Interviewer: The target is the PTS mannose/fructose/sorbose transporter subunit IIB from Erysipelotrichaceae: MQKVLISEIHQNREEETRMIRLLRIDERLIHGQVATTWTRQLGVNAIVVANDEAADNELVTMTLRMAAPPGIRVAVKNLRGAVNLLNDKRIADMKILIVADKPKDALELVRQVPGIPSVNIGNFGRVGDRHQRRSLTENFSASEEELEQLREMAELVRCEVQVLPTLPKRDLKQFL

The starting antibody Fv is: VH: EVQLVESGGGLVQPGGSLRLSCAASGFTLSKYWIHWVRQAPGKGLEWVASIYTGGNLTSYADSVKGRFTISADTSKNTAYLQMNSLRAEDTAVYYCARPYQQALGYWGQGTLVTVSS VL: DIQMTQSPSSLSASVGDRVTITCRASQSIGNNLAWYQQKPGKAPKLLIYSADTLDSGVPSRFSGSRSGTDFTLTISSLQPEDFATYYCQQYFLAPLTFGQGTKVEIK

Computed backbone of the complex, before any changes:
């Protein structure tokens, strides 16, 4: 009787622990089928978008909320607000996907938000002037400044290139 | 190559002051947290203070709040620990460390601080 | 503050032995747990981060695991260079805290 009870308590504690499931860099933040696939794979119940421009634009914020799957809560915050929210102990039981649109912001989140298990490099560098960017994969290109930010980030956290959860994970360091 | 080199340790009387330096090379100091961790003779490791100058953030252990000040000079790529009102229990080897994979992956060799009459 | 309770405080073992060291966090820390090895007169060396991930260059005889708030460092076959003191450390919340250490000695 006593041994069975202790075992059940131990199991319950084991299941309490994961708050942040992933930080994803995606230049379009939350979009289409990619967001649905990732939220399902990670089993998250919330997305935190860390982006100054989106947080200041009500139309963009509404568009991001509408792009999330049903049942997923979305918080759109400027970078400082995202750091404050993610450091709040009250979200410890929430299962969170964090999304940023550029390496600079993702790196700062890694620096200031404890418990980010890994960073996923999704679609990045496909929008804007490609002449100043080095193509690393079909879906991923970076400027020299962004490459340095990615090198710094890879020192701090496991970083993997993977557009869809069904594709093989590739270590970001292989591309740097 | 990432390196951290501590200096400034020595013998000091109770109530005295000492400033430790942590000279960084192979990386830009202002882009990373820098931690001070100490180890009293024959004892375990104790976190003391941390600084991230890029974010203007500092943090201190309760045992040193009000007595120690962590700072950095980014032009010299060096962090400092100003230790005031020193006590016998502050006697330790002081290490500086930098994160790797959010853990303390890079450590200096340590500098010994002895607080004794 | 998060307390890290490490056991045993010391153990004696022979070359080739399987060694297990445990560490318990006073509250949930997820996988935000590192293991360090320290030899006399030297700085600590990172062995394992994220509870179960070996740092580059660490021999595969070292492994880490987590069950809830209980963490384990295992050395599958102890080698002469493994006689050292081992520390766990949580990096989930400040103050960053270490276990008390486990000294692994020659039998």

Designer: Every structure and binding outcome here is a computer prediction, not a measurement.

Interviewer: Numbering sequentially along each chain, the first round is VL N32F. What happens?

Designer: This CDR-L1 asparagine only grazes target G115. The change is predicted to boost binding, and the variant becomes the incumbent, the design that further changes build on. Phenylalanine rests against the target loop at G115, I116 and P117, probably because its broad nonpolar ring covers surface that a short amide cannot.

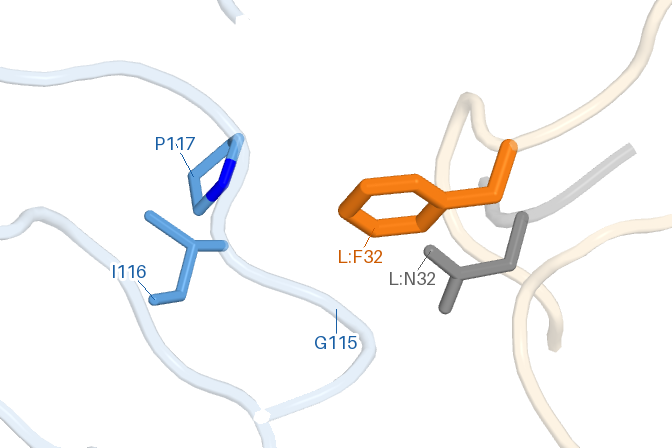
VL N32F, with the old side chain gray, the new one orange, and target G115, I116 and P117 blue. These views use one predicted model apiece and draw its polar contacts as dashes; the text counts only contacts that most of the models share.

Interviewer: What about VL D55N?

Designer: The aspartate, in CDR-L2, has no lasting contact with the target. Predicted binding is about the same, so the incumbent stays. Asparagine finds no partner either, suggesting that this charge matters little.

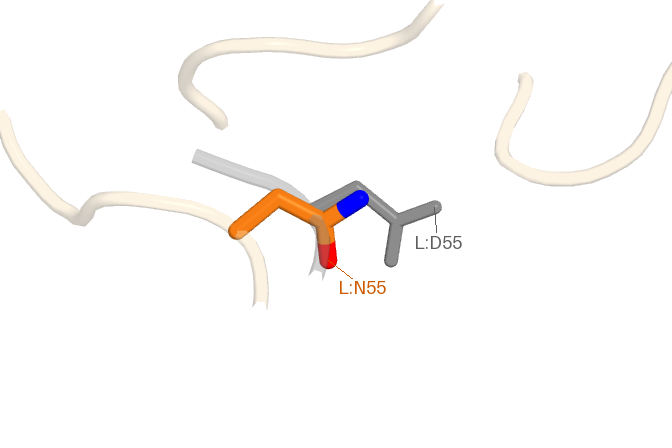
VL D55N, with no target residue near enough to draw.

Interviewer: Next is VH Y100F + VL G30S + VL F92Q.

Designer: VH Y100, in CDR-H3, lies against target E155 and hydrogen-bonds to K173. VL G30 brushes target M19, while VL F92, in CDR-L3, covers target T17, M19 and G115. The variant is predicted to bind far more weakly and is dropped. VH F100 still meets E155 but lacks the hydroxyl for K173. VL S30 and Q92 merely skim target R18 and P114, respectively. Lost aromatic packing is a plausible cause, though no change is isolated.

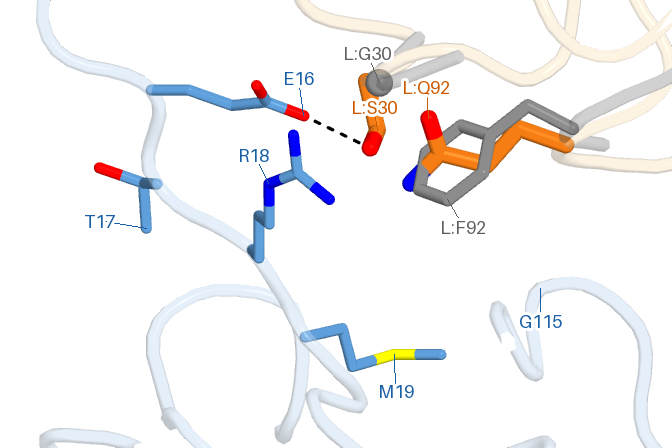
VL F92Q + VL G30S beside target E16, T17, R18, M19 and G115.

Interviewer: How does VL F32T fare?

Designer: It replaces the ring lying on target G115, I116 and P117. The result is far inferior by the score, so phenylalanine stays. Threonine makes no steady contact and is probably too short to reach the loop.

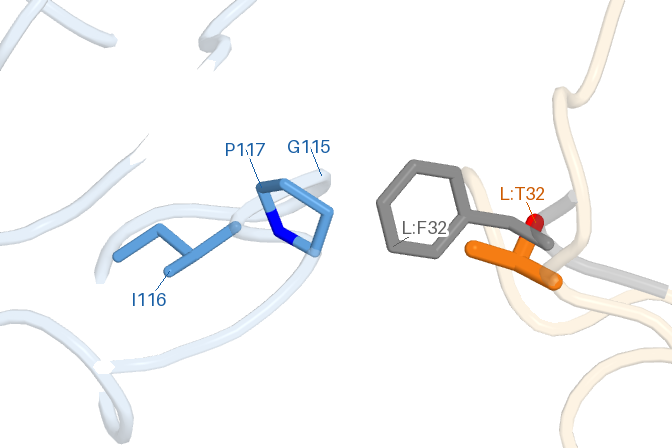
VL F32T with target G115, I116 and P117.

Interviewer: And VH W33Q + VL Y91F + VL P95T?

Designer: VH W33, in CDR-H1, hydrogen-bonds to the backbone of target R111, and neither CDR-L3 residue touches the target consistently. This combination is predicted to bind better, and all three changes enter the incumbent. Glutamine preserves the backbone bond, VL F91 just reaches target G115, and VL T95 stays unengaged. Meanwhile, packing fades between VH P99 and target L156, and between VL F92 and target G115. These contacts don't explain the gain or single out a change.

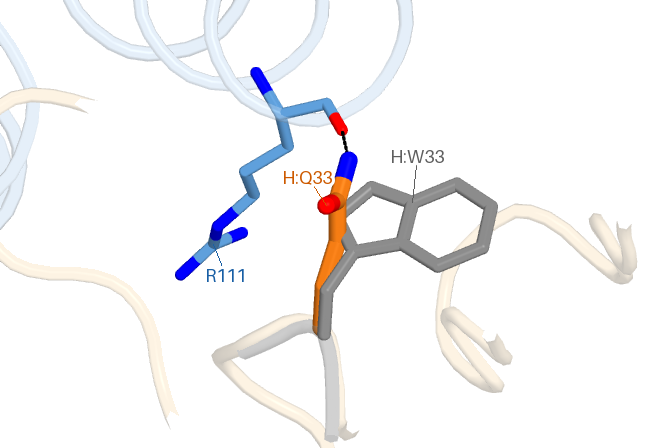
VH W33Q next to target R111.

Interviewer: What comes of VH Y52W + VH Q102W + VL F92D?

Designer: VH Y52, in CDR-H2, hydrogen-bonds to target E108 and leans on E108, R111 and Q112 in a helix. VH Q102 bonds to the target backbone at I116 and L156, and VL F92 covers target T17 and M19. The set is predicted to diminish binding greatly and is discarded. The pose shifts, with VH W52 losing E108 and lying along target R111 to P114. VH W102 keeps the backbone bonds and adds target V157, but VL D92 disengages. Extra bulk may displace the antibody, and a carboxylate probably suits the methionine patch poorly.

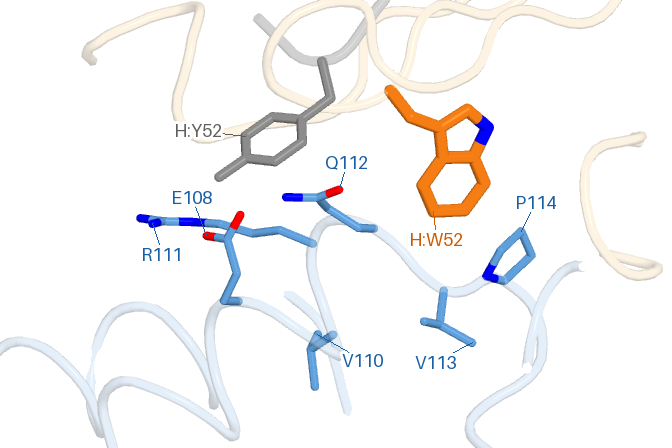
VH Y52W among target E108 and V110 through P114.

Interviewer: Then comes VL G30D + VL F32I + VL F92W.

Designer: VL G30 grazes target M19, VL F32 spans target G115 to P117, and VL F92 sits on target T17 and M19. The score is roughly level, so the incumbent holds. Aspartate brushes P117, and isoleucine meets only G115. Tryptophan hydrogen-bonds to T17, covers M19 and G115, and pairs its backbone with that of G115. Gains at VL 92 may offset losses at VL 32.

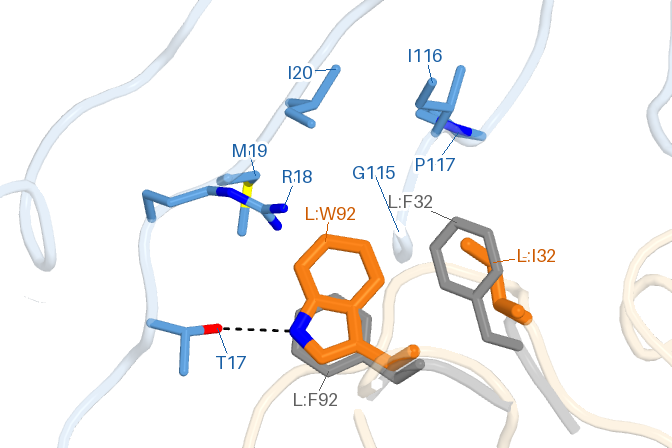
VL F92W + VL F32I near target T17 through I20 and G115 through P117.

Interviewer: What does VH K31N do?

Designer: This CDR-H1 lysine forms a salt bridge with target E152, bonds through its backbone to target R111, and rests against both. Predicted binding hardly moves, and lysine is retained. Asparagine keeps the R111 contacts and hydrogen-bonds to E152, so a neutral polar partner seems sufficient.

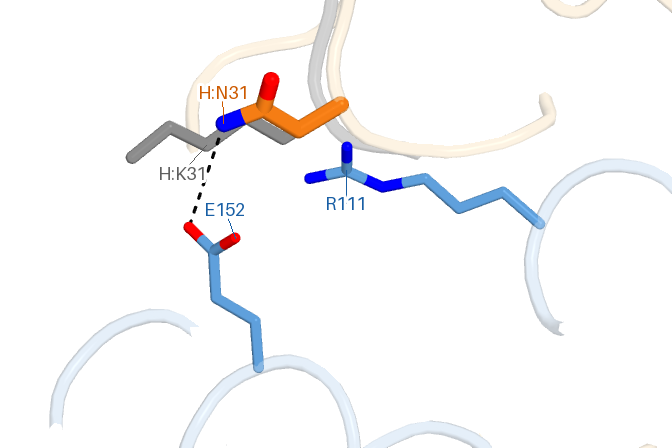
VH K31N with target R111 and E152.

Interviewer: And VH P99M?

Designer: The CDR-H3 proline lightly touches target L156. The variant essentially ties by the score and isn't adopted. Methionine touches L156 just as lightly, so its length apparently adds no useful packing.

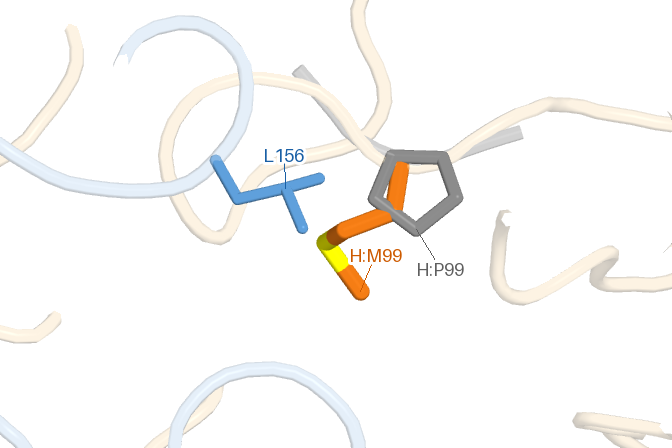
VH P99M beside target L156.

Interviewer: How about VH Q33W + VL F32N + VL F92Y?

Designer: VH Q33 bonds to the backbone of target R111, while the two VL rings cover target G115 to P117, T17 and M19. Binding is predicted to be similar, leaving the incumbent in place. The restored tryptophan keeps the R111 bond, and the restored asparagine contacts only G115. Tyrosine retains the T17 and M19 packing and adds hydrogen bonds to T17 and the backbone of target R18. Those may compensate for the missing ring at VL 32.

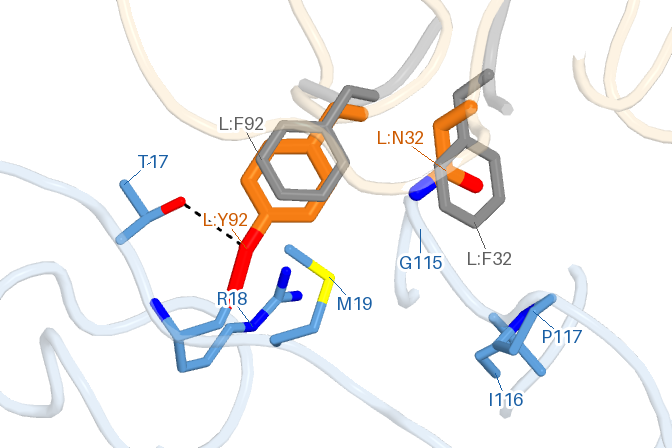
VL F92Y + VL F32N with target T17 through M19 and G115 through P117.

Interviewer: What happens with VH Y52K + VH Y100A + VH Y106L?

Designer: VH Y52 engages target E108, R111 and Q112. VH Y100 presses on target E155, which VH Y106 skims. The variant is predicted to bind much worse and is rejected. No reliable pose emerges, so its contacts are unknown. Removing these rings may strip packing from both target helices.

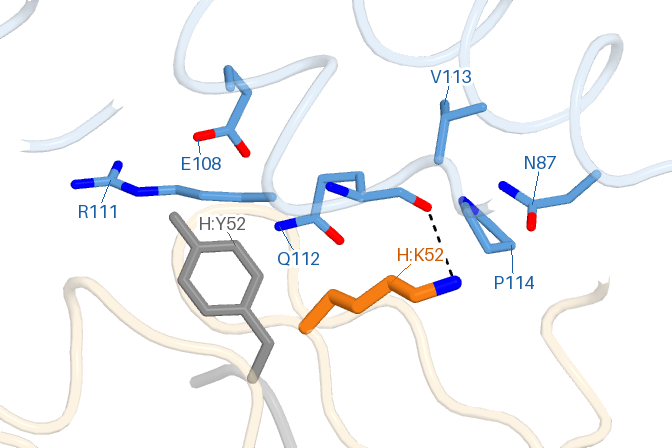
VH Y52K with target N87, E108 and R111 through P114.

Interviewer: Take VH P99Y + VH Q102W + VL Q27K.

Designer: VH P99 grazes target L156, VH Q102 bonds to the target backbone at I116 and L156, and VL Q27, in CDR-L1, hydrogen-bonds to target T17. By the score this is greatly inferior, and the incumbent stands. The placement is too uncertain to read contacts from. Large rings may crowd CDR-H3, although VH Q102W, shared with an earlier steep loss, is not tested alone.

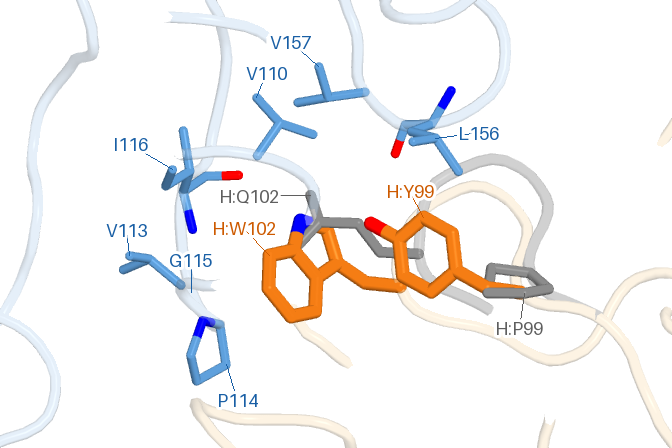
VH Q102W + VH P99Y laid onto the incumbent's pose, near target V110, V113 through I116, L156 and V157.

Interviewer: What of VH Y32D + VH G55A + VL L93Y?

Designer: VH Y32, in CDR-H1, rests on target L156. VH G55 brushes target Q112, and VL L93 skims target T17 and P114. Together the changes are predicted to diminish binding sharply, so none is kept. There is no trustworthy pose to inspect. Putting a charge against leucine, near acidic target E152 and E155, could be costly, but so could the added bulk elsewhere.

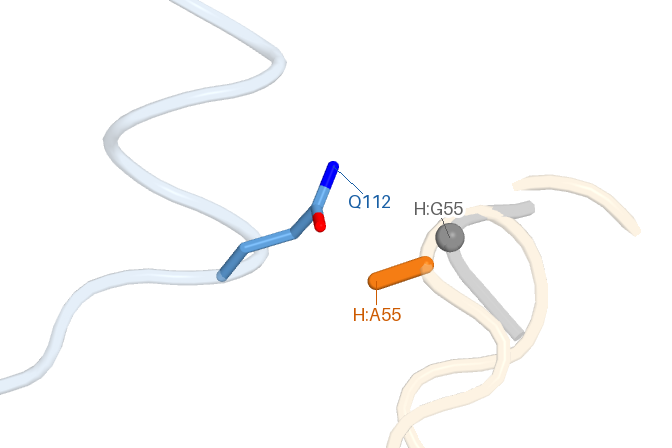
VH G55A laid onto the incumbent's pose, beside target Q112.

Interviewer: And VH L57Q?

Designer: This CDR-H2 leucine lies against target Q112. Predicted binding is practically unchanged, so leucine remains. Glutamine keeps the packing and hydrogen-bonds to both the side chain and backbone of Q112. Those bonds may only repay the cost of taking polar groups out of water.

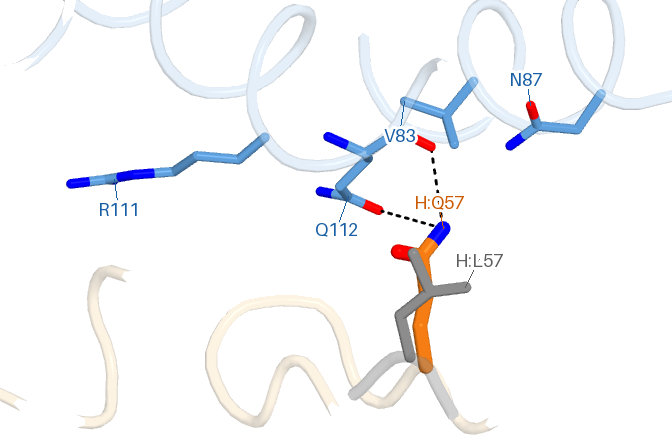
VH L57Q with target V83, N87, R111 and Q112.

Interviewer: Which design is best overall?

Designer: The incumbent carrying VH W33Q + VL N32F + VL Y91F + VL P95T. It is predicted to bind far more tightly than the start, with a confidently modelled interface: VH: EVQLVESGGGLVQPGGSLRLSCAASGFTLSKYQIHWVRQAPGKGLEWVASIYTGGNLTSYADSVKGRFTISADTSKNTAYLQMNSLRAEDTAVYYCARPYQQALGYWGQGTLVTVSS VL: DIQMTQSPSSLSASVGDRVTITCRASQSIGNFLAWYQQKPGKAPKLLIYSADTLDSGVPSRFSGSRSGTDFTLTISSLQPEDFATYYCQQFFLATLTFGQGTKVEIK

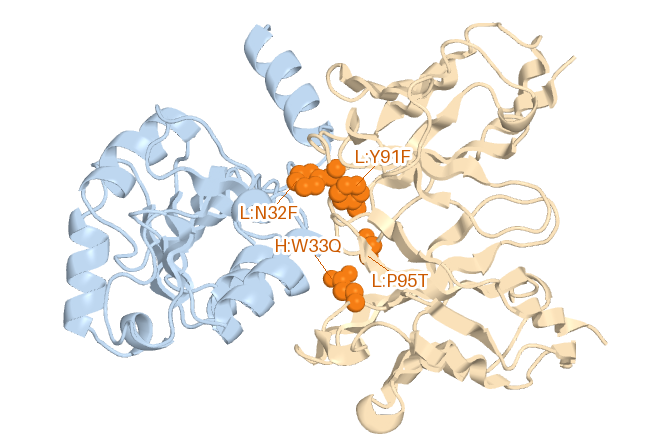
The final complex, with the target pale blue, the binder pale orange, and side chains that differ from the start as orange spheres.

Interviewer: So what does this target want from a binder?

Designer: The predictions favor aromatic cover on its loops. The clearest case is phenylalanine at VL 32, over target G115 to P117. An aromatic at VL 92 suits target T17 and M19, with tyrosine and tryptophan tolerated in combinations. Along the helices, the favored design keeps tyrosines at VH 32, 52 and 100, against target L156, E108 and E155, respectively.

Polar contacts complete the modelled interface. Glutamines at VH 33, 101 and 102 bond to target backbone, VH R98 pairs with target E155, and VL Q27 bonds to target T17. VH 31 accepts lysine or asparagine, and VH 57 leucine or glutamine, so an extra hydrogen bond need not help.

The predictions disfavor threonine at VL 32. Less certainly, since the changes come in groups, they argue against glutamine or aspartate at VL 92, replacing the interface tyrosines in VH, and putting large rings at VH 99 and 102.